Client: My target is a nuclear transport factor 2 family protein from Paenibacillus, possibly just one domain: MIEREQVIEKYFQSWIHKNNSILSQIFDPNIAYTECYGPEYHGLATITKWFDDWNTRGTVLVWTIKQFIHQGSMTAVEWYFKCEYESVLSLYII

The starting binder is this nanobody: QVQLQESGGGSVQAGGSLRLSCVASGSIGRIKRMDWYRQAPGKQRELVAGISNKGYTTYGDFVKGRFTISRDNAKNTVYLQMDSLKPEDTAVYYCAALVLYSEDDAYRYWGHGTQVTVSS

Where does it sit?

Consultant: The site spans the target's helical residues I16, H17, N55 and T56, loop residues K18, N19 and S87, and strand residues between G58 and E84. The nanobody's CDR2 lies against H17, K18 and N19, while CDR3 reaches the strands. Numbering is sequential along each chain. All structures and effects on binding here are computed, not measured. Each design is compared with the template, meaning the best design so far.

Client: Take S52→T in the binder's CDR2. The serine packs against the target's H17 and hydrogen-bonds to it.

Consultant: That is predicted to be severely damaging, leaving no reliable pose. Threonine keeps the hydroxyl but adds a methyl group, which may crowd the histidine.

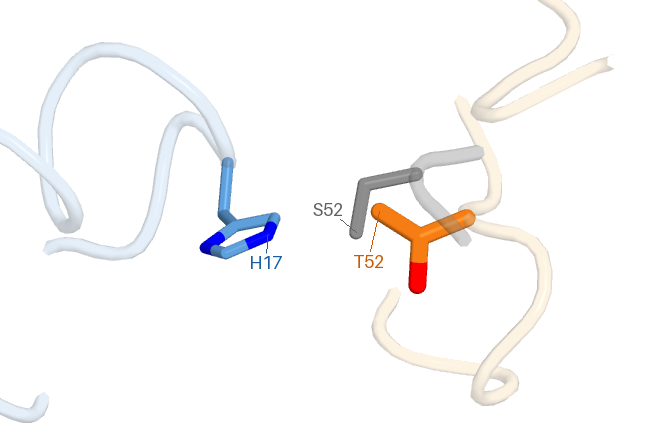
S52→T beside target H17, with the old side chain gray, the new one orange and target residues blue, as in every close-up. These views use one predicted model apiece and draw its polar contacts as dashes; a bond that most other predictions lack is treated as absent in the text.

Client: What if S52→T comes with T58→V, where the CDR2 threonine rests on target K18?

Consultant: The design ranks far lower and cannot be placed with confidence. S52→T does that alone, so we learn little about the valine.

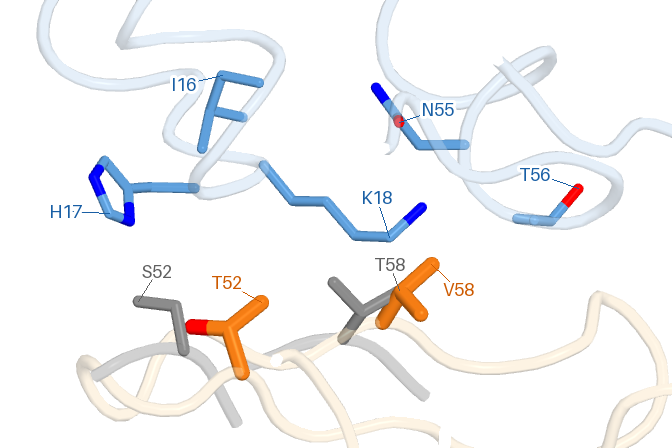
T58→V and S52→T with target I16, H17, K18, N55 and T56.

Client: In CDR3, L98 packs against the target's L61. How does L98→F fare?

Consultant: It ranks much lower, with no dependable binding geometry. Phenylalanine is also hydrophobic, but its rigid ring may be too bulky for the space beside L61.

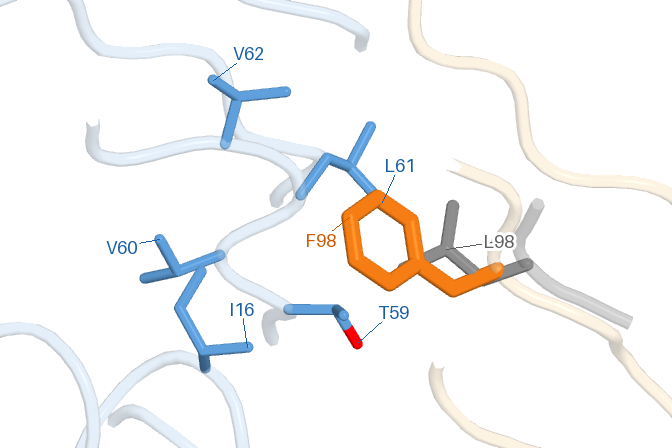
L98→F with target I16 and T59 through V62.

Client: Suppose S52→T is paired with K54→T. Both original CDR2 residues touch target H17.

Consultant: The pair is predicted to be very damaging, and the pose is uncertain. With S52→T present, the lysine's own importance stays unknown.

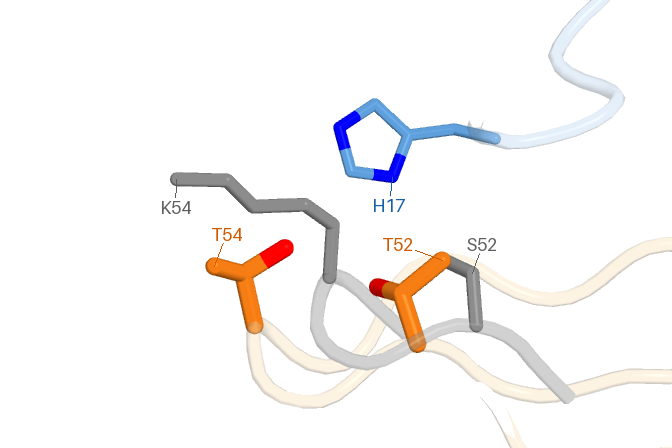
S52→T and K54→T near target H17.

Client: What about T58→V with Y107→E? T58 lies on target K18, while Y107 in CDR3 has no stable target contact.

Consultant: This design ranks higher and becomes the template. V58 still packs on K18, and E107 makes no lasting contact. Valine may suit the lysine's hydrocarbon stem, and glutamate the nearby positive charges, but neither replacement can be credited separately.

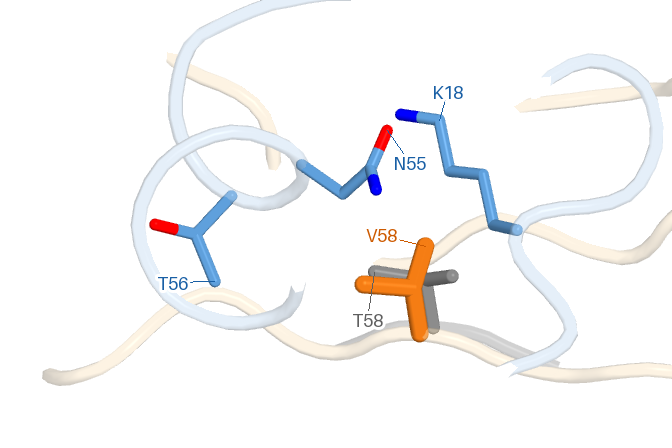
T58→V with target K18, N55 and T56.

Client: And L98→I, changing the leucine that meets target L61?

Consultant: It is predicted to be advantageous, so I98 joins the template. Isoleucine keeps the L61 packing, and the binder's A106 gains a backbone hydrogen bond to target K82. Branching differently at the same size may let CDR3 settle better against the strands.

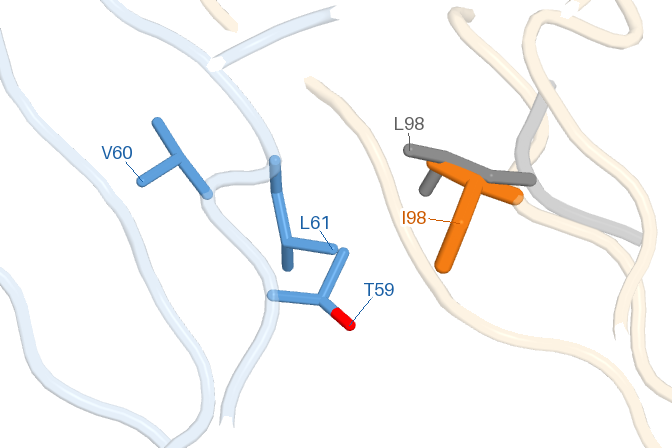
L98→I with target T59, V60 and L61.

Client: Consider S52→V with Y56→F. S52 hydrogen-bonds to target H17; Y56, also in CDR2, packs on H17 and N19 and hydrogen-bonds to N19.

Consultant: The design ranks far lower, without a credible pose. Each replacement removes a hydroxyl, so lost hydrogen bonding is a plausible cause, though their shares cannot be separated.

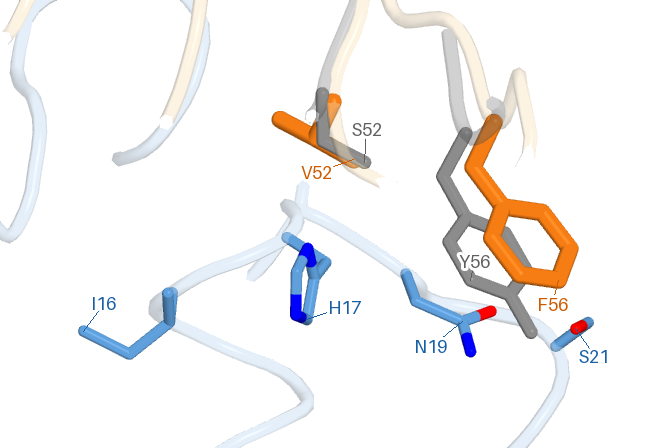
Y56→F and S52→V overlaid on the template's pose, with target I16, H17, N19 and S21.

Client: How about S52→N with D104→V? Besides the serine's H17 bond, this involves a CDR3 aspartate that hydrogen-bonds to target T64, forms a salt bridge with K66 and packs on Y80.

Consultant: Together they are predicted to be highly damaging, and no pose is trustworthy. Asparagine may be too large at 52, and valine's side chain cannot make the aspartate's polar contacts. Either could be responsible.

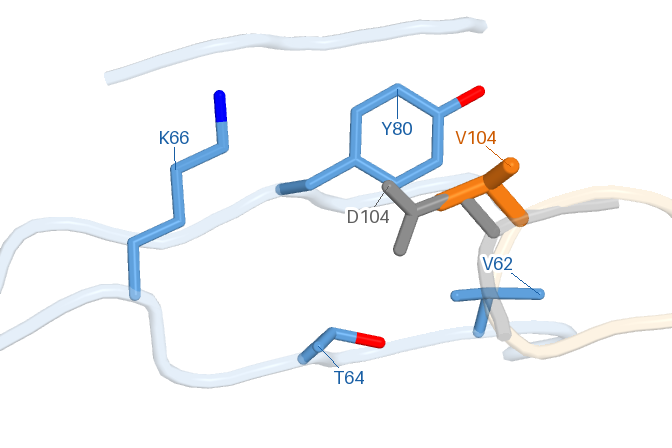
D104→V with target V62, T64, K66 and Y80.

Client: L100 in CDR3 only grazes target V62. What does L100→R do?

Consultant: It is predicted to be tolerated, ranking about level, and the template stays. The arginine merely brushes target T64, suggesting a peripheral position with room for a charge.

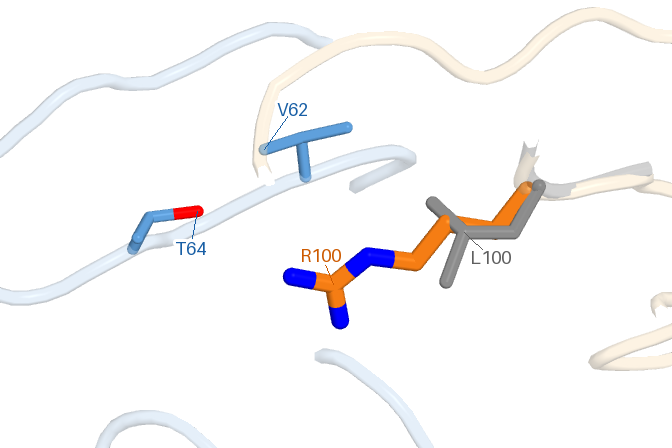
L100→R with target V62 and T64.

Client: And Y59→W with L100→V? The CDR2 tyrosine hardly touches target T56, and the leucine hardly touches V62.

Consultant: That ranks lower. W59 still skims T56, V100 skims L61 and V62, and the binder's D104 loses its hydrogen bond to T64. CDR3 may have shifted, but which replacement is responsible is unclear.

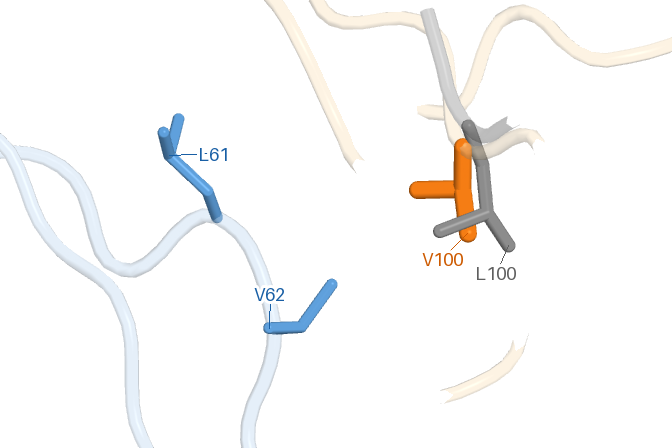
L100→V with target L61 and V62.

Client: What about N53→S in CDR2? In this template the asparagine has only a faint contact with target H17.

Consultant: The ranking is essentially unchanged, and N53 stays. Serine touches H17 just as lightly, so this side chain probably contributes little.

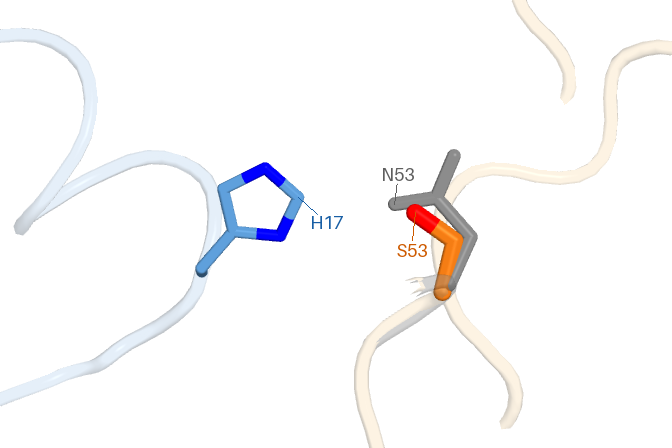
N53→S beside target H17.

Client: Take Y56→L with D104→N. The tyrosine engages target H17 and N19, and the aspartate T64, K66 and Y80.

Consultant: The design ranks much lower, with no convincing placement. It gives up an aromatic ring and hydroxyl in CDR2 and a charge in CDR3, possibly loosening both ends of the interface.

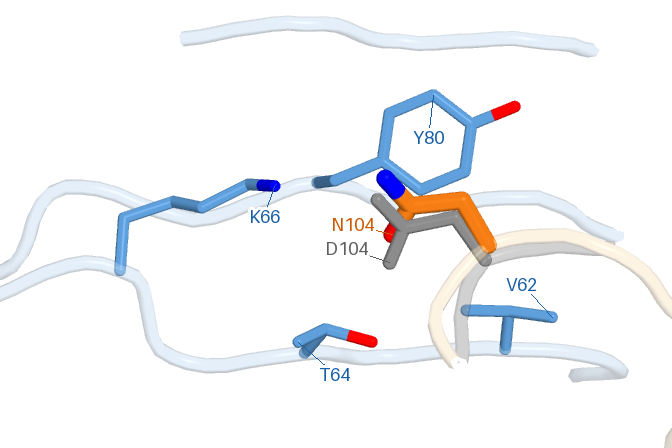
D104→N with target V62, T64, K66 and Y80.

Client: What of D104→Y alone, replacing that same partner of T64, K66 and Y80?

Consultant: It is predicted to be tolerated, though it does not displace the template. Y104 packs on target Y80 and makes a backbone hydrogen bond with it. The T64 bond and K66 salt bridge disappear, as does the bridge from the binder's E103 to K66. The Y80 contacts may compensate, so a negative charge at 104 appears dispensable.

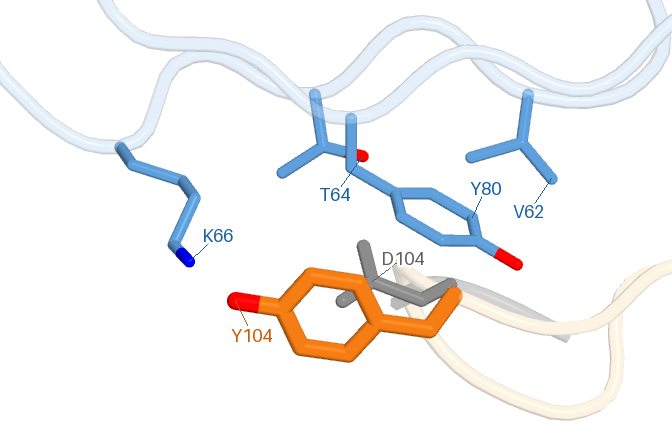
D104→Y with target V62, T64, K66 and Y80.

Client: How does S52→T fare on the present template, where the serine still hydrogen-bonds to target H17?

Consultant: It is predicted to be severely damaging here too, with no settled pose. V58, I98 and E107 apparently do nothing to accommodate the methyl group.

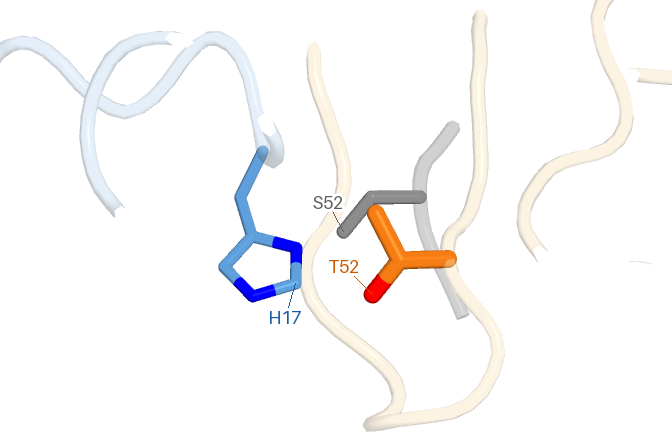
S52→T next to target H17.

Client: And S52→T with I98→L, altering the contacts with target H17 and L61?

Consultant: This ranks far lower and yields no reliable complex. Restoring leucine undoes an earlier gain, but the threonine alone could account for the result.

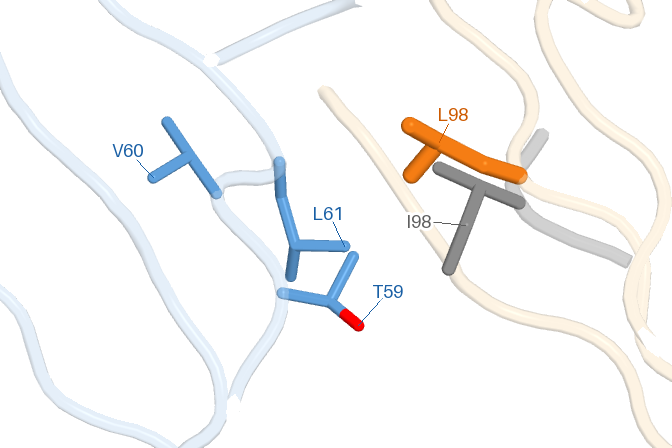
I98→L with target T59, V60 and L61.

Client: E103 in CDR3 packs on target T64, makes a backbone hydrogen bond with it and pairs with K66. What about E103→S?

Consultant: The replacement is predicted to be tolerated, with no gain, so E103 remains. Serine keeps only the backbone bond. The salt bridge may be worth little, as is common for charges exposed to water.

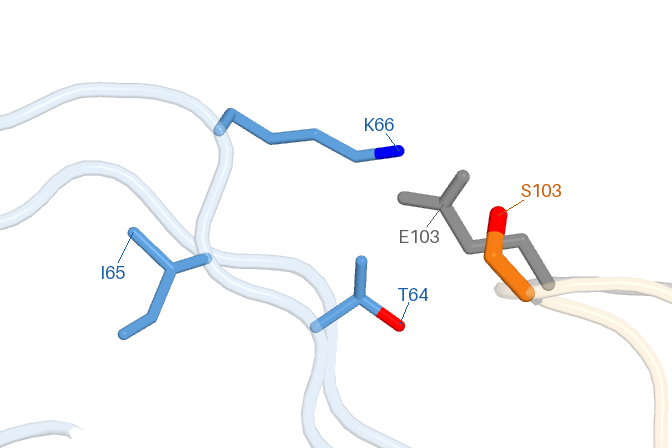
E103→S with target T64, I65 and K66.

Client: Consider K32→M with I98→N. K32 in CDR1 has no persistent target contact, and I98 packs on L61.

Consultant: The pair ranks higher and is carried forward as the template. M32 lightly touches target I16 and H17, while N98 keeps the L61 packing and hydrogen-bonds to T59. The binder's E107 gains a salt bridge with K82, and its R108 swaps a hydrogen bond to T59 for packing. The new amide bond may help, as may removing a positive charge near target K18, but neither is isolated.

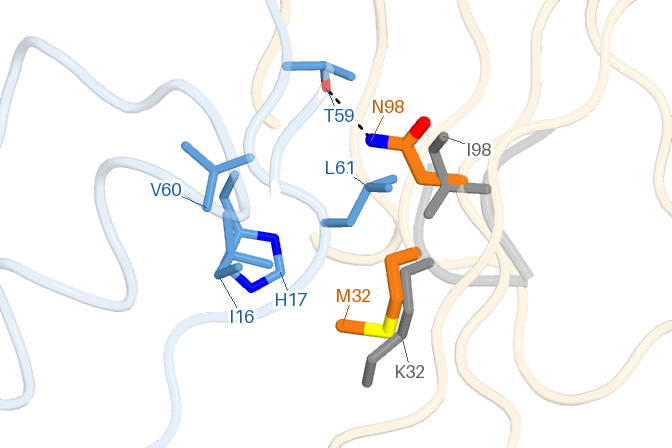
I98→N and K32→M with target I16, H17, T59, V60 and L61.

Client: What about M32→Y with S52→T? The methionine brushes target I16 and H17, and the serine hydrogen-bonds to H17.

Consultant: It ranks lower, although a pose survives. Y32 packs on I16 and hydrogen-bonds to the backbone of L61, and the binder's framework L47 gains a backbone bond with target T56. T52 packs on H17 without the hydrogen bond, and the binder's K54 loses its H17 packing. The new contacts may only partly offset a disturbed CDR2.

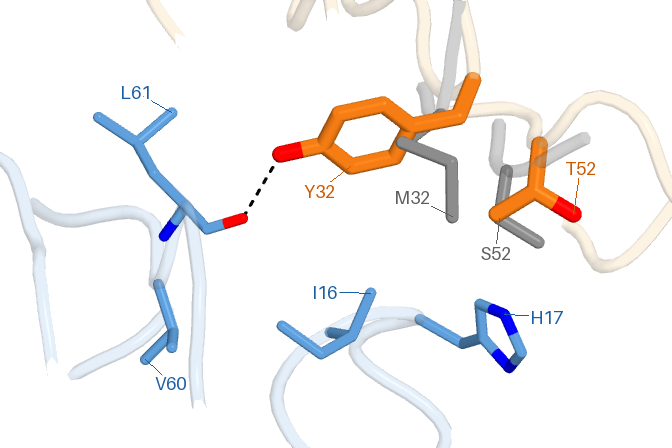
M32→Y and S52→T with target I16, H17, V60 and L61.

Client: And M32→K with A106→G? M32 skims target I16 and H17; A106 in CDR3 packs on L61 and has a backbone hydrogen bond with K82.

Consultant: That is predicted to be strongly damaging. K32 just reaches H17, and G106 keeps the K82 bond but loses the L61 packing. The missing methyl, a floppier loop or the restored positive charge could each contribute.

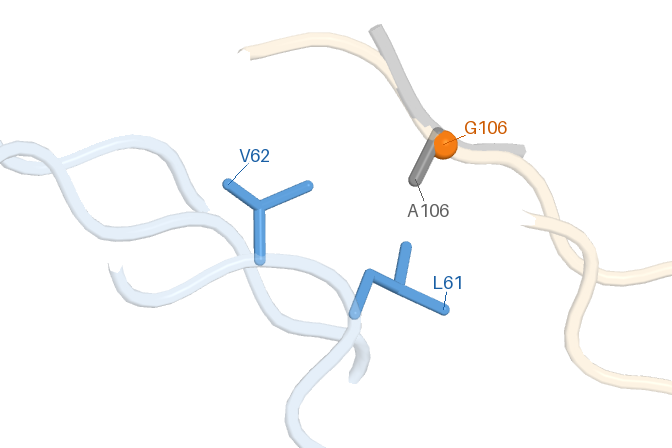
A106→G with target L61 and V62.

Client: Which design is best overall?

Consultant: The one carrying K32→M, T58→V, L98→N and Y107→E. It ranks far higher than the start, and its predicted interface is moderately confident: QVQLQESGGGSVQAGGSLRLSCVASGSIGRIMRMDWYRQAPGKQRELVAGISNKGYTVYGDFVKGRFTISRDNAKNTVYLQMDSLKPEDTAVYYCAANVLYSEDDAERYWGHGTQVTVSS

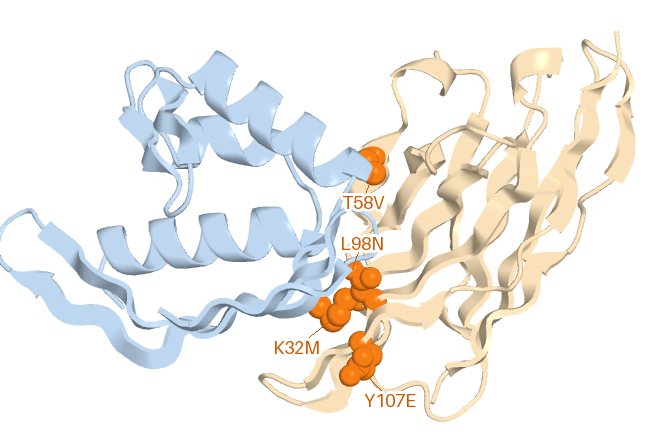
The final complex, target pale blue and binder pale orange, with side chains that differ from the start as orange spheres.

Client: So what does this target want from a binder?

Consultant: Around the target's H17, K18 and N19, the predictions favor a small hydrogen-bonding serine at binder position 52, supported by packing from K54, Y56 and V58. Every design replacing S52 ranks lower. So do those replacing Y56, though it is never changed alone.

At target L61, they favor a medium-sized residue at 98: isoleucine over leucine, or asparagine bonding to T59 when paired with M32. A106 and R108 add packing there, and E107 pairs with target K82. Toward T64, K66 and Y80 the predictions are more permissive, accepting serine at 103 or tyrosine at 104, each on its own. Peripheral positions 53 and 100 also have some latitude.

They argue against enlarging residue 52, even by a methyl group, against phenylalanine at 98, and against combining lysine at 32 with glycine at 106.